Nanobody variants against a bacterial 3'-5' exonuclease

The target was a bacterial 3'-5' exonuclease, with this sequence: MRYLLVDLEATCWEERGYSASKMEIIEIGAVMLATAPGPIEAEFDSFVRPLENPILSEFCTRLTGIRQEDVDSAAPFPAAFDRFIAWAGAEPYTICSWGQYDLKQFEVEFKRHGMQRPRSFGGHINVKRAYCESKGIKLCGMKRALEIAGLPLEGSHHRGIDDARNIARLAVLILPEIEARISNTESS

The starting nanobody, numbered sequentially along its chain, was: QVQLVESGGGLVQSGDSLRLSCTASGRDISDFVMGWYRQAPGKRRELVADIDDDGITKYADSVKGRFTISRDNTKDTVYLQMNSLKPEDTAVYYCNAFDYEDKEHYWGKGTQVTVSS

Backbone model:
């Protein structure tokens, strides 16, 4: 089973009436695990140019470290997503993310652009829930989970590729257990 | 599910100090942006201060130098120390938590602060 660890960054605002449907992806960060608990086999990182709200808020820039020039020079979502899917390949993979947002945000972008979900998207694991339940800890953010696990936060928090790498460091600790549960359920 | 409970509001005189507290339950909030907003009668809710997961703060111009936001992640609590209070600080003060990963805001029910002249 291939596991695609995804972290998305999106336009966001301090206390605004913007719904999740108004947010646009501005970075796709991902790493591929060929097996669990395999090493990271490949990485992908791309900025994405937002179209509906092309000027980043001060809040968004402060949180992500993504600057206006980064997104201004980037391709919009359809082209960036096509590169992402080409990189991931046609074989199915389970999408893994820290929470549900990343999968939901992809669906928002597909609707916005009249795009279809790729056939290669085989399933989804909410690593936040799976990890915290496996370790018997209160649901928490990825940075806190690293701290409890005694692992350093590598790179810049809230940058998609750095977060994807860090999520993978946590995921490899629990993916073999998840695979074992799935195998037992199917055998039963 | 995150629930936020504010405390520490009340009636004080101009020049006094108050300390607001907001305690979260349901989740570890270490990775959230925590903030205080206020809404006076007939006005829009406005940001007072926020503090991110790295401890970086931002303040509204009207409160800089008088208010201090802080957090204690071991207690899942955020504080607002309000010094040199003025009648124009009279408002309902709301705690807000922004979850970076789920892109969701959570709100407390608010606590009244009234500053008499």
């Amino acid at each position: 089973m291939r596991y695609l660890l995804v972290d998305l960054e999106a336009t966001c605002w301090e206390e605004r009436g913007y719904s999740a449907s108004k947010m646009e992806i501005i970075e796709i960060g991902a790493v591929m695990l060929a097996t669990a608990p395999g090493p990271i086999e490949a990485e992908f990182d791309s900025f994405v140019r937002p179209l509906e709200n092309p000027i980043l808020s001060e809040f968004c820039t402060r949180l992500t470290g993504i600057r206006q020039e980064d997104v201004d020079s980037a391709a919009p979502f359809p082209a960036a997503f096509d590169r992402f899917i080409a990189w991931a390949g046609a074989e199915p993979y389970t999408i893994c993310s820290w929470g549900q947002y990343d999968l939901k945000q992809f669906e928002v972008e597909f609707k916005r652009h009249g795009m279809q979900r790729p056939r290669s998207f085989g399933g989804h694991i909410n690593v936040k829930r799976a990890y915290c339940e496996s370790k018997g800890i209160k649901l928490c953010g990825m940075k806190r989970a690293l701290e409890i696990a005694g692992l350093p936060l590598e790179g810049s928090h809230h940058r998609g590729i750095d977060d994807a790498r860090n999520i993978a460091r946590l995921a490899v600790l629990i993916l073999p257990e998840i695979e074992a549960r799935i195998s037992n359920t199917e055998s039963s | 599910q995150v629930q936020l409970v504010e405390s520490g509001g009340g009636l004080v005189q101009s020049g006094d100090s108050l300390r607001l507290s907001c305690t979260a339950s349901g989740r570890d909030i270490s990775d959230f942006v925590m903030g205080w907003y206020r809404q006076a009668p007939g006005k829009r809710r406005e940001l007072v201060a926020d503090i991110d997961d790295d401890g970086i703060t931002k303040y509204a111009d009207s409160v800089k130098g008088r208010f201090t936001i802080s957090r204690d992640n071991t207690k899942d609590t955020v504080y607002l120390q309000m010094n040199s209070l003025k009648p124009e600080d009279t408002a309902v003060y709301y705690c807000n938590a922004f979850d970076y990963e789920d892109k969701e805001h959570y709100w407390g029910k608010g606590t009244q602060v009234t500053v008499s002249s």

All structures and outcomes here came from computational prediction, and none was measured in a laboratory.

The first variant, D54E in the binder's CDR2, left predicted binding essentially unchanged. D54 had formed a salt bridge with target K143, which the longer glutamate only grazed. That bridge appeared dispensable, though a new one between binder D99 and target K128 may have compensated. The starting design remained the parent sequence.

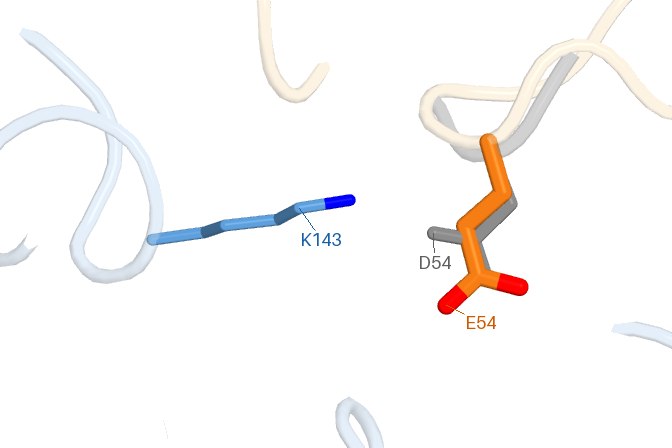
D54E beside target K143, with the old side chain in gray, the new one in orange and the target's residues in blue. Dashes in these pictures mark polar contacts in a single prediction; the text follows the consensus of the predictions, so the two can differ.

With R27K in CDR1 and F98R in CDR3, the design ranked far lower and was dropped. It could no longer be placed on the target with confidence. F98 had rested against target F59 and L63, and putting a charge on that hydrophobic patch was a plausible cause, although the two replacements were not separated.

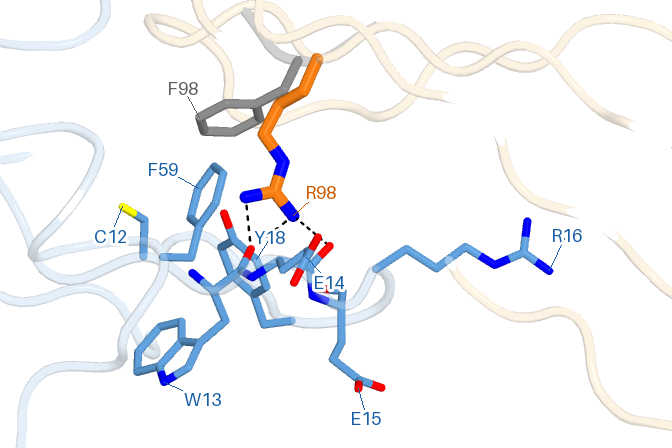
F98R with target C12, W13, E14, E15, R16, Y18 and F59.

Pairing R27K with D28G gave weaker predicted binding, and neither was kept. Binder position 27 still held a positive charge near target K128. D28 had contacted target C140, formed a salt bridge with R144 and made a backbone hydrogen bond with L139, whereas glycine made no lasting contact. The missing side chain at 28 seemed the likelier source of the loss.

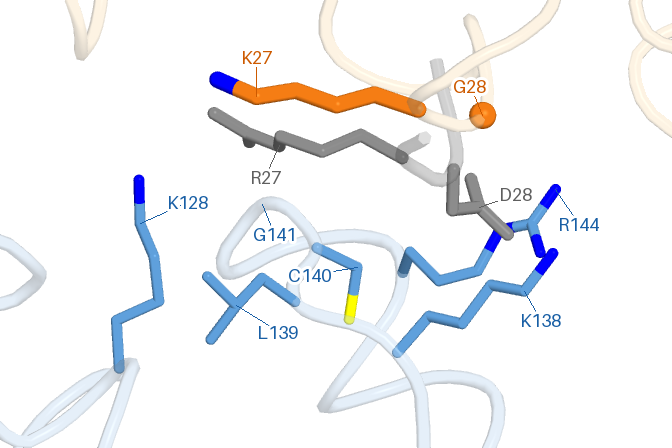
D28G and R27K with target K128, K138, L139, C140, G141 and R144.

Predicted affinity decreased when D31S, V33I and K103P were combined, so the parent sequence stood. D31 had hydrogen-bonded to the backbone of target M142, K143 and R144, while serine merely brushed G141. I33 sat more closely against target F59 and L63, and P103 preserved the lysine's contacts with target M23 and Y101. This suggested that losing the aspartate, a good acceptor for backbone NH groups, was the main cost.

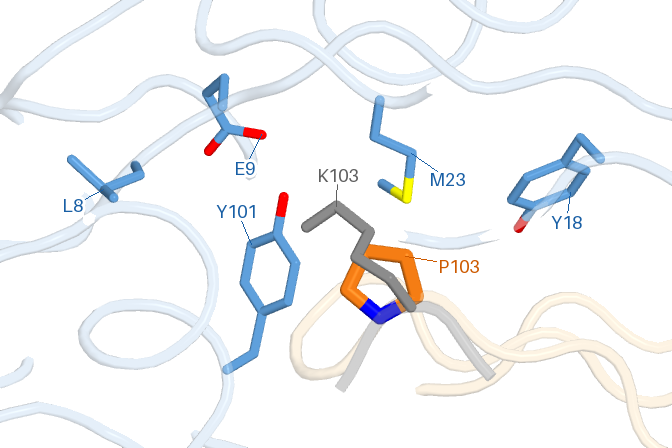
K103P with target L8, E9, Y18, M23 and Y101.

The combination of D50G, D53Y and Y100R had a negative predicted effect and was set aside. R100 gained salt bridges with target E9 and D163, and Y53 lay against target L63 and H158. However, the salt bridges from binder D50 to target R62, D53 to target K143 and K58 to target E58 all disappeared. The new pairs apparently did not repay the losses, though no single replacement could be blamed.

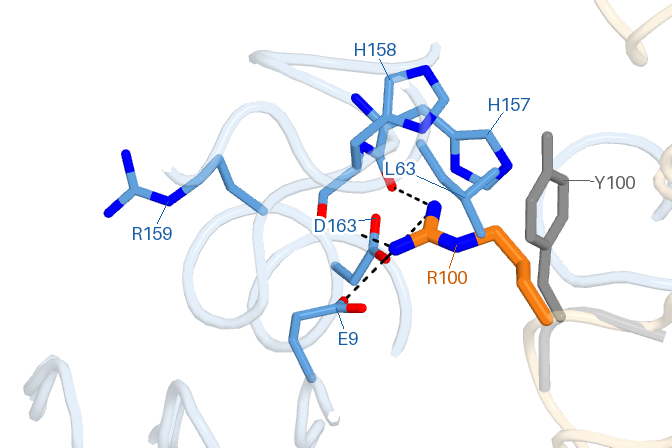
Y100R with target E9, L63, H157, H158, R159 and D163.

D102P in CDR3 ranked level with the parent sequence, which was retained. The binder exchanged a salt bridge with target K128 for contact between proline and the ring of target Y101. Next to it, binder E101 lost its hold on target W98 and G141, while K103 reached target E9 and A10. The position evidently did not require an acid.

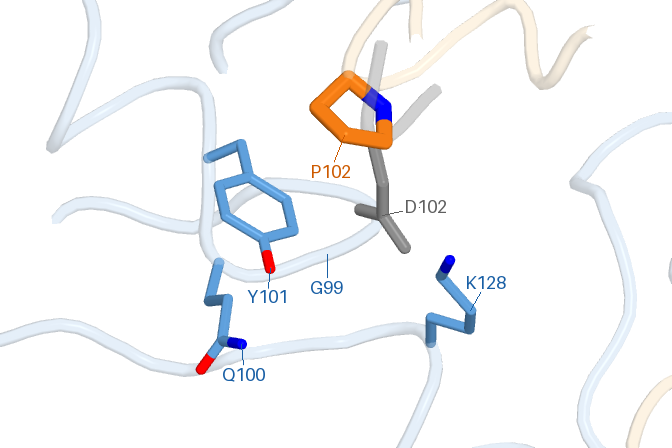
D102P with target G99, Q100, Y101 and K128.

Together, D50Y, D54E and K103R made no appreciable difference to predicted binding and were not adopted. Y50 gave up the salt bridge with target R62 for contact with F59, also removing a negative charge from beside target E14. E54 again only skimmed target K143, and R103 added a hydrogen bond to the backbone of target L8. Gains and losses may simply have balanced.

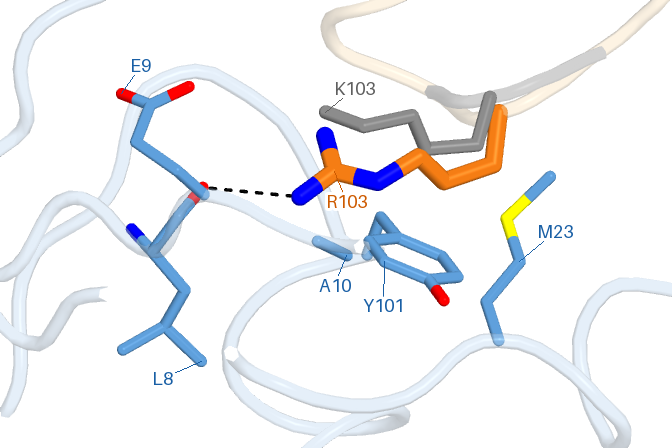
K103R with target L8, E9, A10, M23 and Y101.

The predicted effect of V33I with D53E was neutral, leaving the parent sequence in place. I33 made firmer contact with target F59. E53 kept the charge of D53 but lost its salt bridge with target K143 and its hydrogen bonds to K143 and H157. As at position 54, glutamate did not reproduce the contacts of aspartate, yet the design tolerated this.

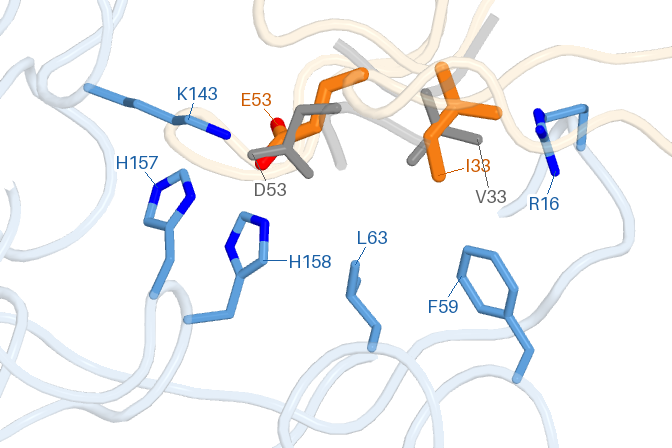
D53E and V33I with target R16, F59, L63, K143, H157 and H158.

D28E neither raised nor lowered predicted affinity and was not carried forward. Glutamate preserved the salt bridge with target R144 but lost the contact with C140 and the backbone hydrogen bond with L139. That hydrogen bond therefore looked unnecessary, at least while a side chain at 28 still reached the target.

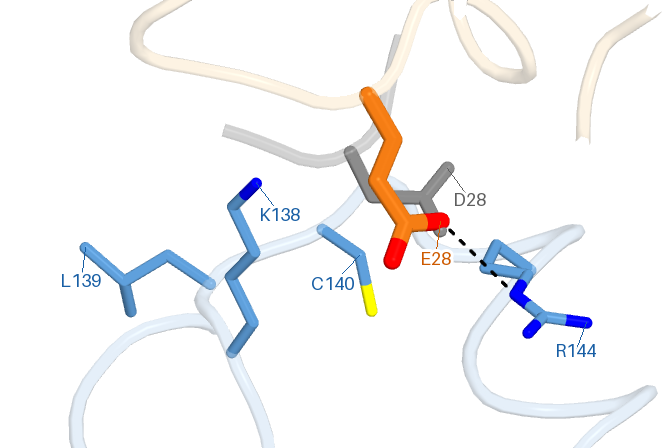
D28E with target K138, L139, C140 and R144.

Y100W in CDR3 also ranked about the same, and tyrosine stayed. Tryptophan lay against target L63 and H158 just as tyrosine had. Either aromatic ring seemed to serve, and the larger one found no additional partner.

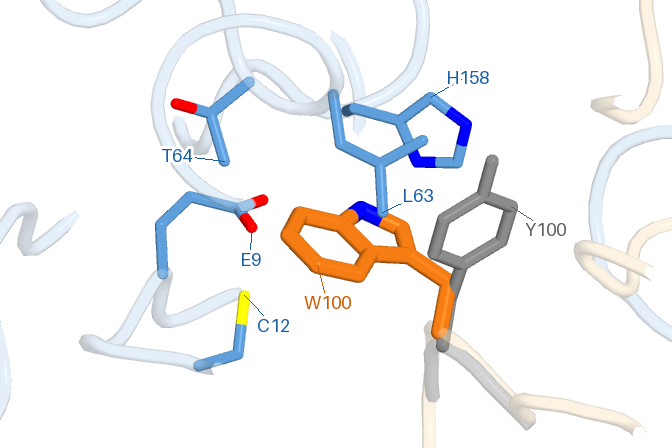
Y100W with target E9, C12, L63, T64 and H158.

With D28F, predicted binding was stronger, and this variant became the parent sequence. The salt bridge with target R144 and the hydrogen bond with L139 were gone, but the ring nestled against target K138, C140 and R144. Lysine and arginine have long aliphatic stems, which with cysteine can offer a nonpolar surface despite the charges nearby. Across glycine, both acids and phenylalanine, covering that surface appeared to be worth more than pairing charges. Binder D31 also shifted, contacting target C140 and hydrogen-bonding to the G141 backbone.

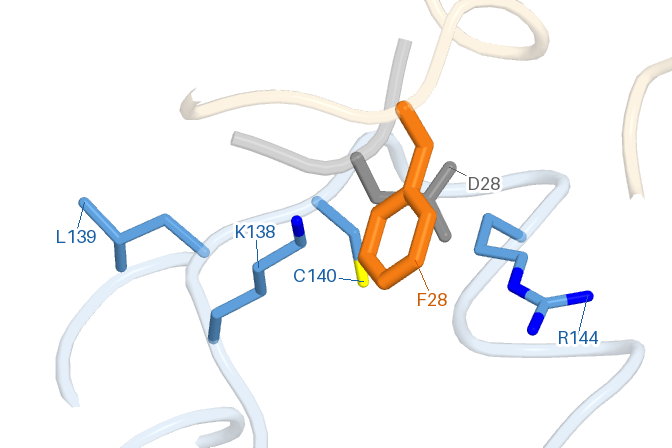
D28F with target K138, L139, C140 and R144.

On this background, D31V ranked far lower and was rejected. No reliable binding arrangement emerged. Valine's branched, nonpolar side chain could not take over the aspartate's hydrogen bonding to the backbone at target G141. This single replacement supported what the D31S combination had suggested, that D31 anchored CDR1 to this target loop.

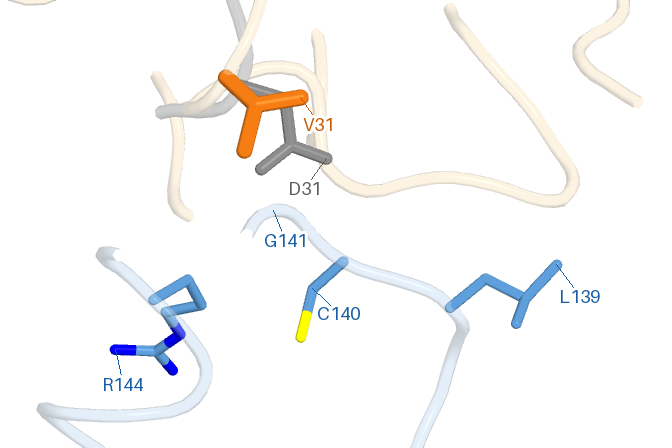
D31V with target L139, C140, G141 and R144.

Predicted affinity decreased sharply with I56V, F98L and D102A, which were not kept. Binder position 56, in CDR2, had no persistent target contact with either side chain. F98 had touched target C12, F59 and L63, but leucine reached only F59, and A102 lost the salt bridge with target K128. Binder D53 also lost its bridge to target K143. Several parts of the interface had loosened together, obscuring the cause.

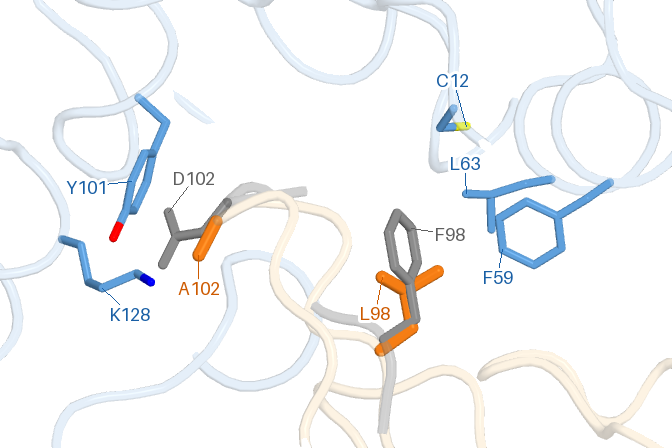
F98L and D102A with target C12, F59, L63, Y101 and K128.

I56V alone left the ranking unchanged, and the parent sequence kept its isoleucine. Neither side chain engaged the target consistently, so removing a methyl group had little to disturb. This pointed to F98L and D102A, or their interplay with I56V, as the source of the preceding drop.

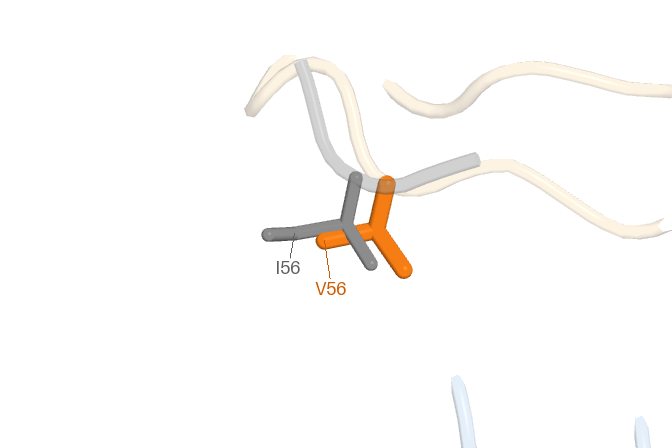
I56V, with no target residue near enough to be drawn.

The predicted effect of D52I, I56E and K103P was positive, and all three entered the parent sequence. Two previously idle CDR2 positions now reached target R62, with I52 touching it lightly and E56 forming a salt bridge. P103 lost the lysine's salt bridge with target E9 but stayed against target M23 and Y101, and binder D54 lost its bridge to target K143. The new charge pair at R62 was a reasonable explanation, although no variant isolated it.

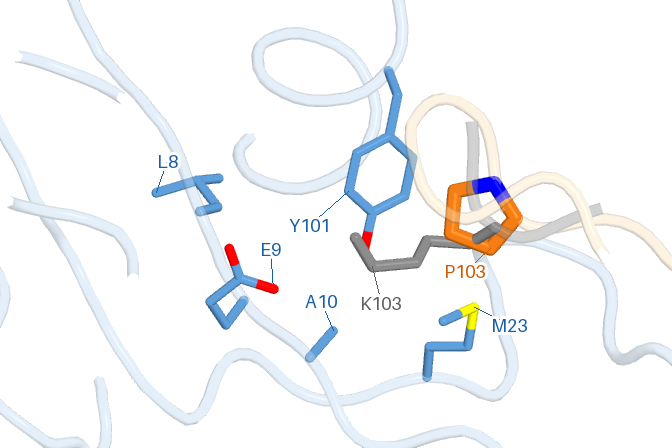
K103P with target L8, E9, A10, M23 and Y101.

Made on this new background, F98L and D102A ranked higher and were carried forward. L98 contacted target E14 and F59 in place of C12, F59 and L63. Position 102 already lay against target Y101 and no longer bridged to K128, so alanine preserved its contact. Binder Y100 gained target F59, E101 moved from target W98 and K128 to target Y101, and P103 reached target Y18. The same pair had been part of a steep drop earlier. Its value thus seemed to depend on the surrounding sequence, perhaps because P103 had repositioned CDR3.

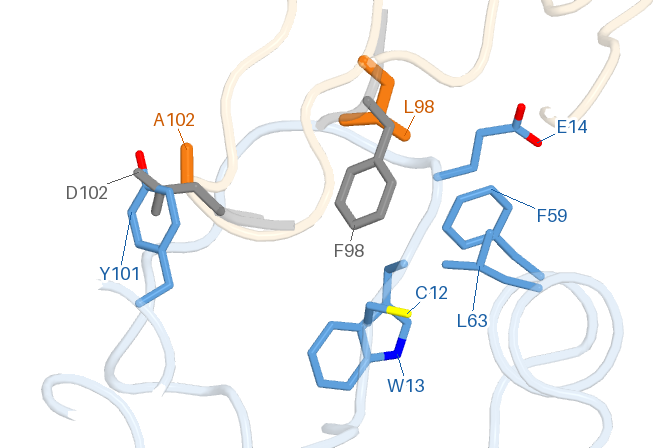
F98L and D102A with target C12, W13, E14, F59, L63 and Y101.

Predicted binding was much weaker with R27P, S30T and Y100W, and the parent sequence was retained. P27 only grazed target K138 and L139, while T30 added contact with target K143 and R144. W100 stayed against target L63 and H158 but lost tyrosine's contact with F59 and hydrogen bond to H158. Binder D31 left target C140, and L98 left target E14. These changes did not clearly explain so large a drop. Y100W had been neutral earlier, so either tyrosine now mattered more or the CDR1 replacements had distorted their loop.

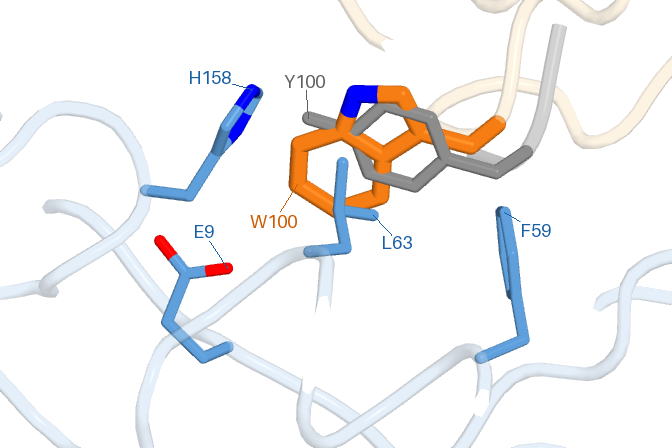
Y100W with target E9, F59, L63 and H158.

The best design carried D28F, D52I, I56E, F98L, D102A and K103P. It ranked far higher than the start, with a confidently predicted interface, and its sequence was: QVQLVESGGGLVQSGDSLRLSCTASGRFISDFVMGWYRQAPGKRRELVADIIDDGETKYADSVKGRFTISRDNTKDTVYLQMNSLKPEDTAVYYCNALDYEAPEHYWGKGTQVTVSS

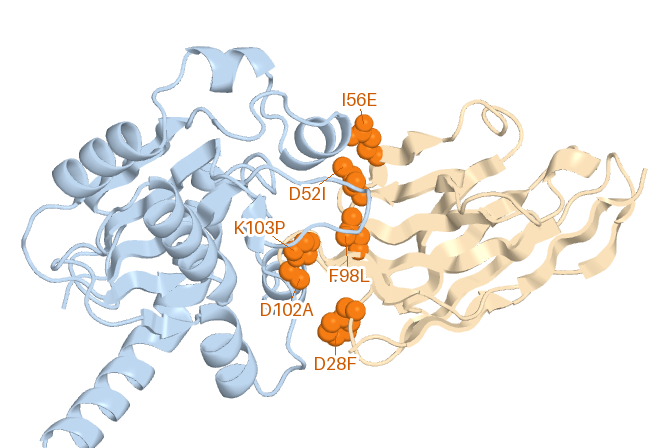
The whole final complex, with the target in pale blue, the binder in pale orange and the side chains that differ from the start as orange spheres.

Overall, the predictions favored a CDR1 with phenylalanine at 28, against target K138 and C140, and aspartate at 31, hydrogen-bonded to the target backbone at G141. These preferences had the firmest support, since both rested on single replacements. In CDR2, the favored arrangement surrounded target R62 with acids at 50 and 56 and a hydrophobic side chain at 52, while D53 hydrogen-bonded to target K143, H157 and H158. Position 50 also accepted tyrosine in one combination, and 53 and 54 tolerated glutamate.

The target's helical F59 and L63 patch suited nonpolar and aromatic side chains, supplied by binder V33, L98 and Y100. Compact residues at 102 and 103 lay against target Y101, with P103 also covering target Y18 to M23. The predictions favored L98 and A102 only once I52, E56 and P103 were present, so those five are best kept together.

The clearest thing to avoid was losing the aspartate at binder position 31. Glycine at 28, arginine at 98 or 100, and proline at 27 with threonine at 30 were also suspect, though each appeared only within a lower-ranking combination. Salt bridges alone were a poor guide to predicted affinity, as several were lost on the way to the best design.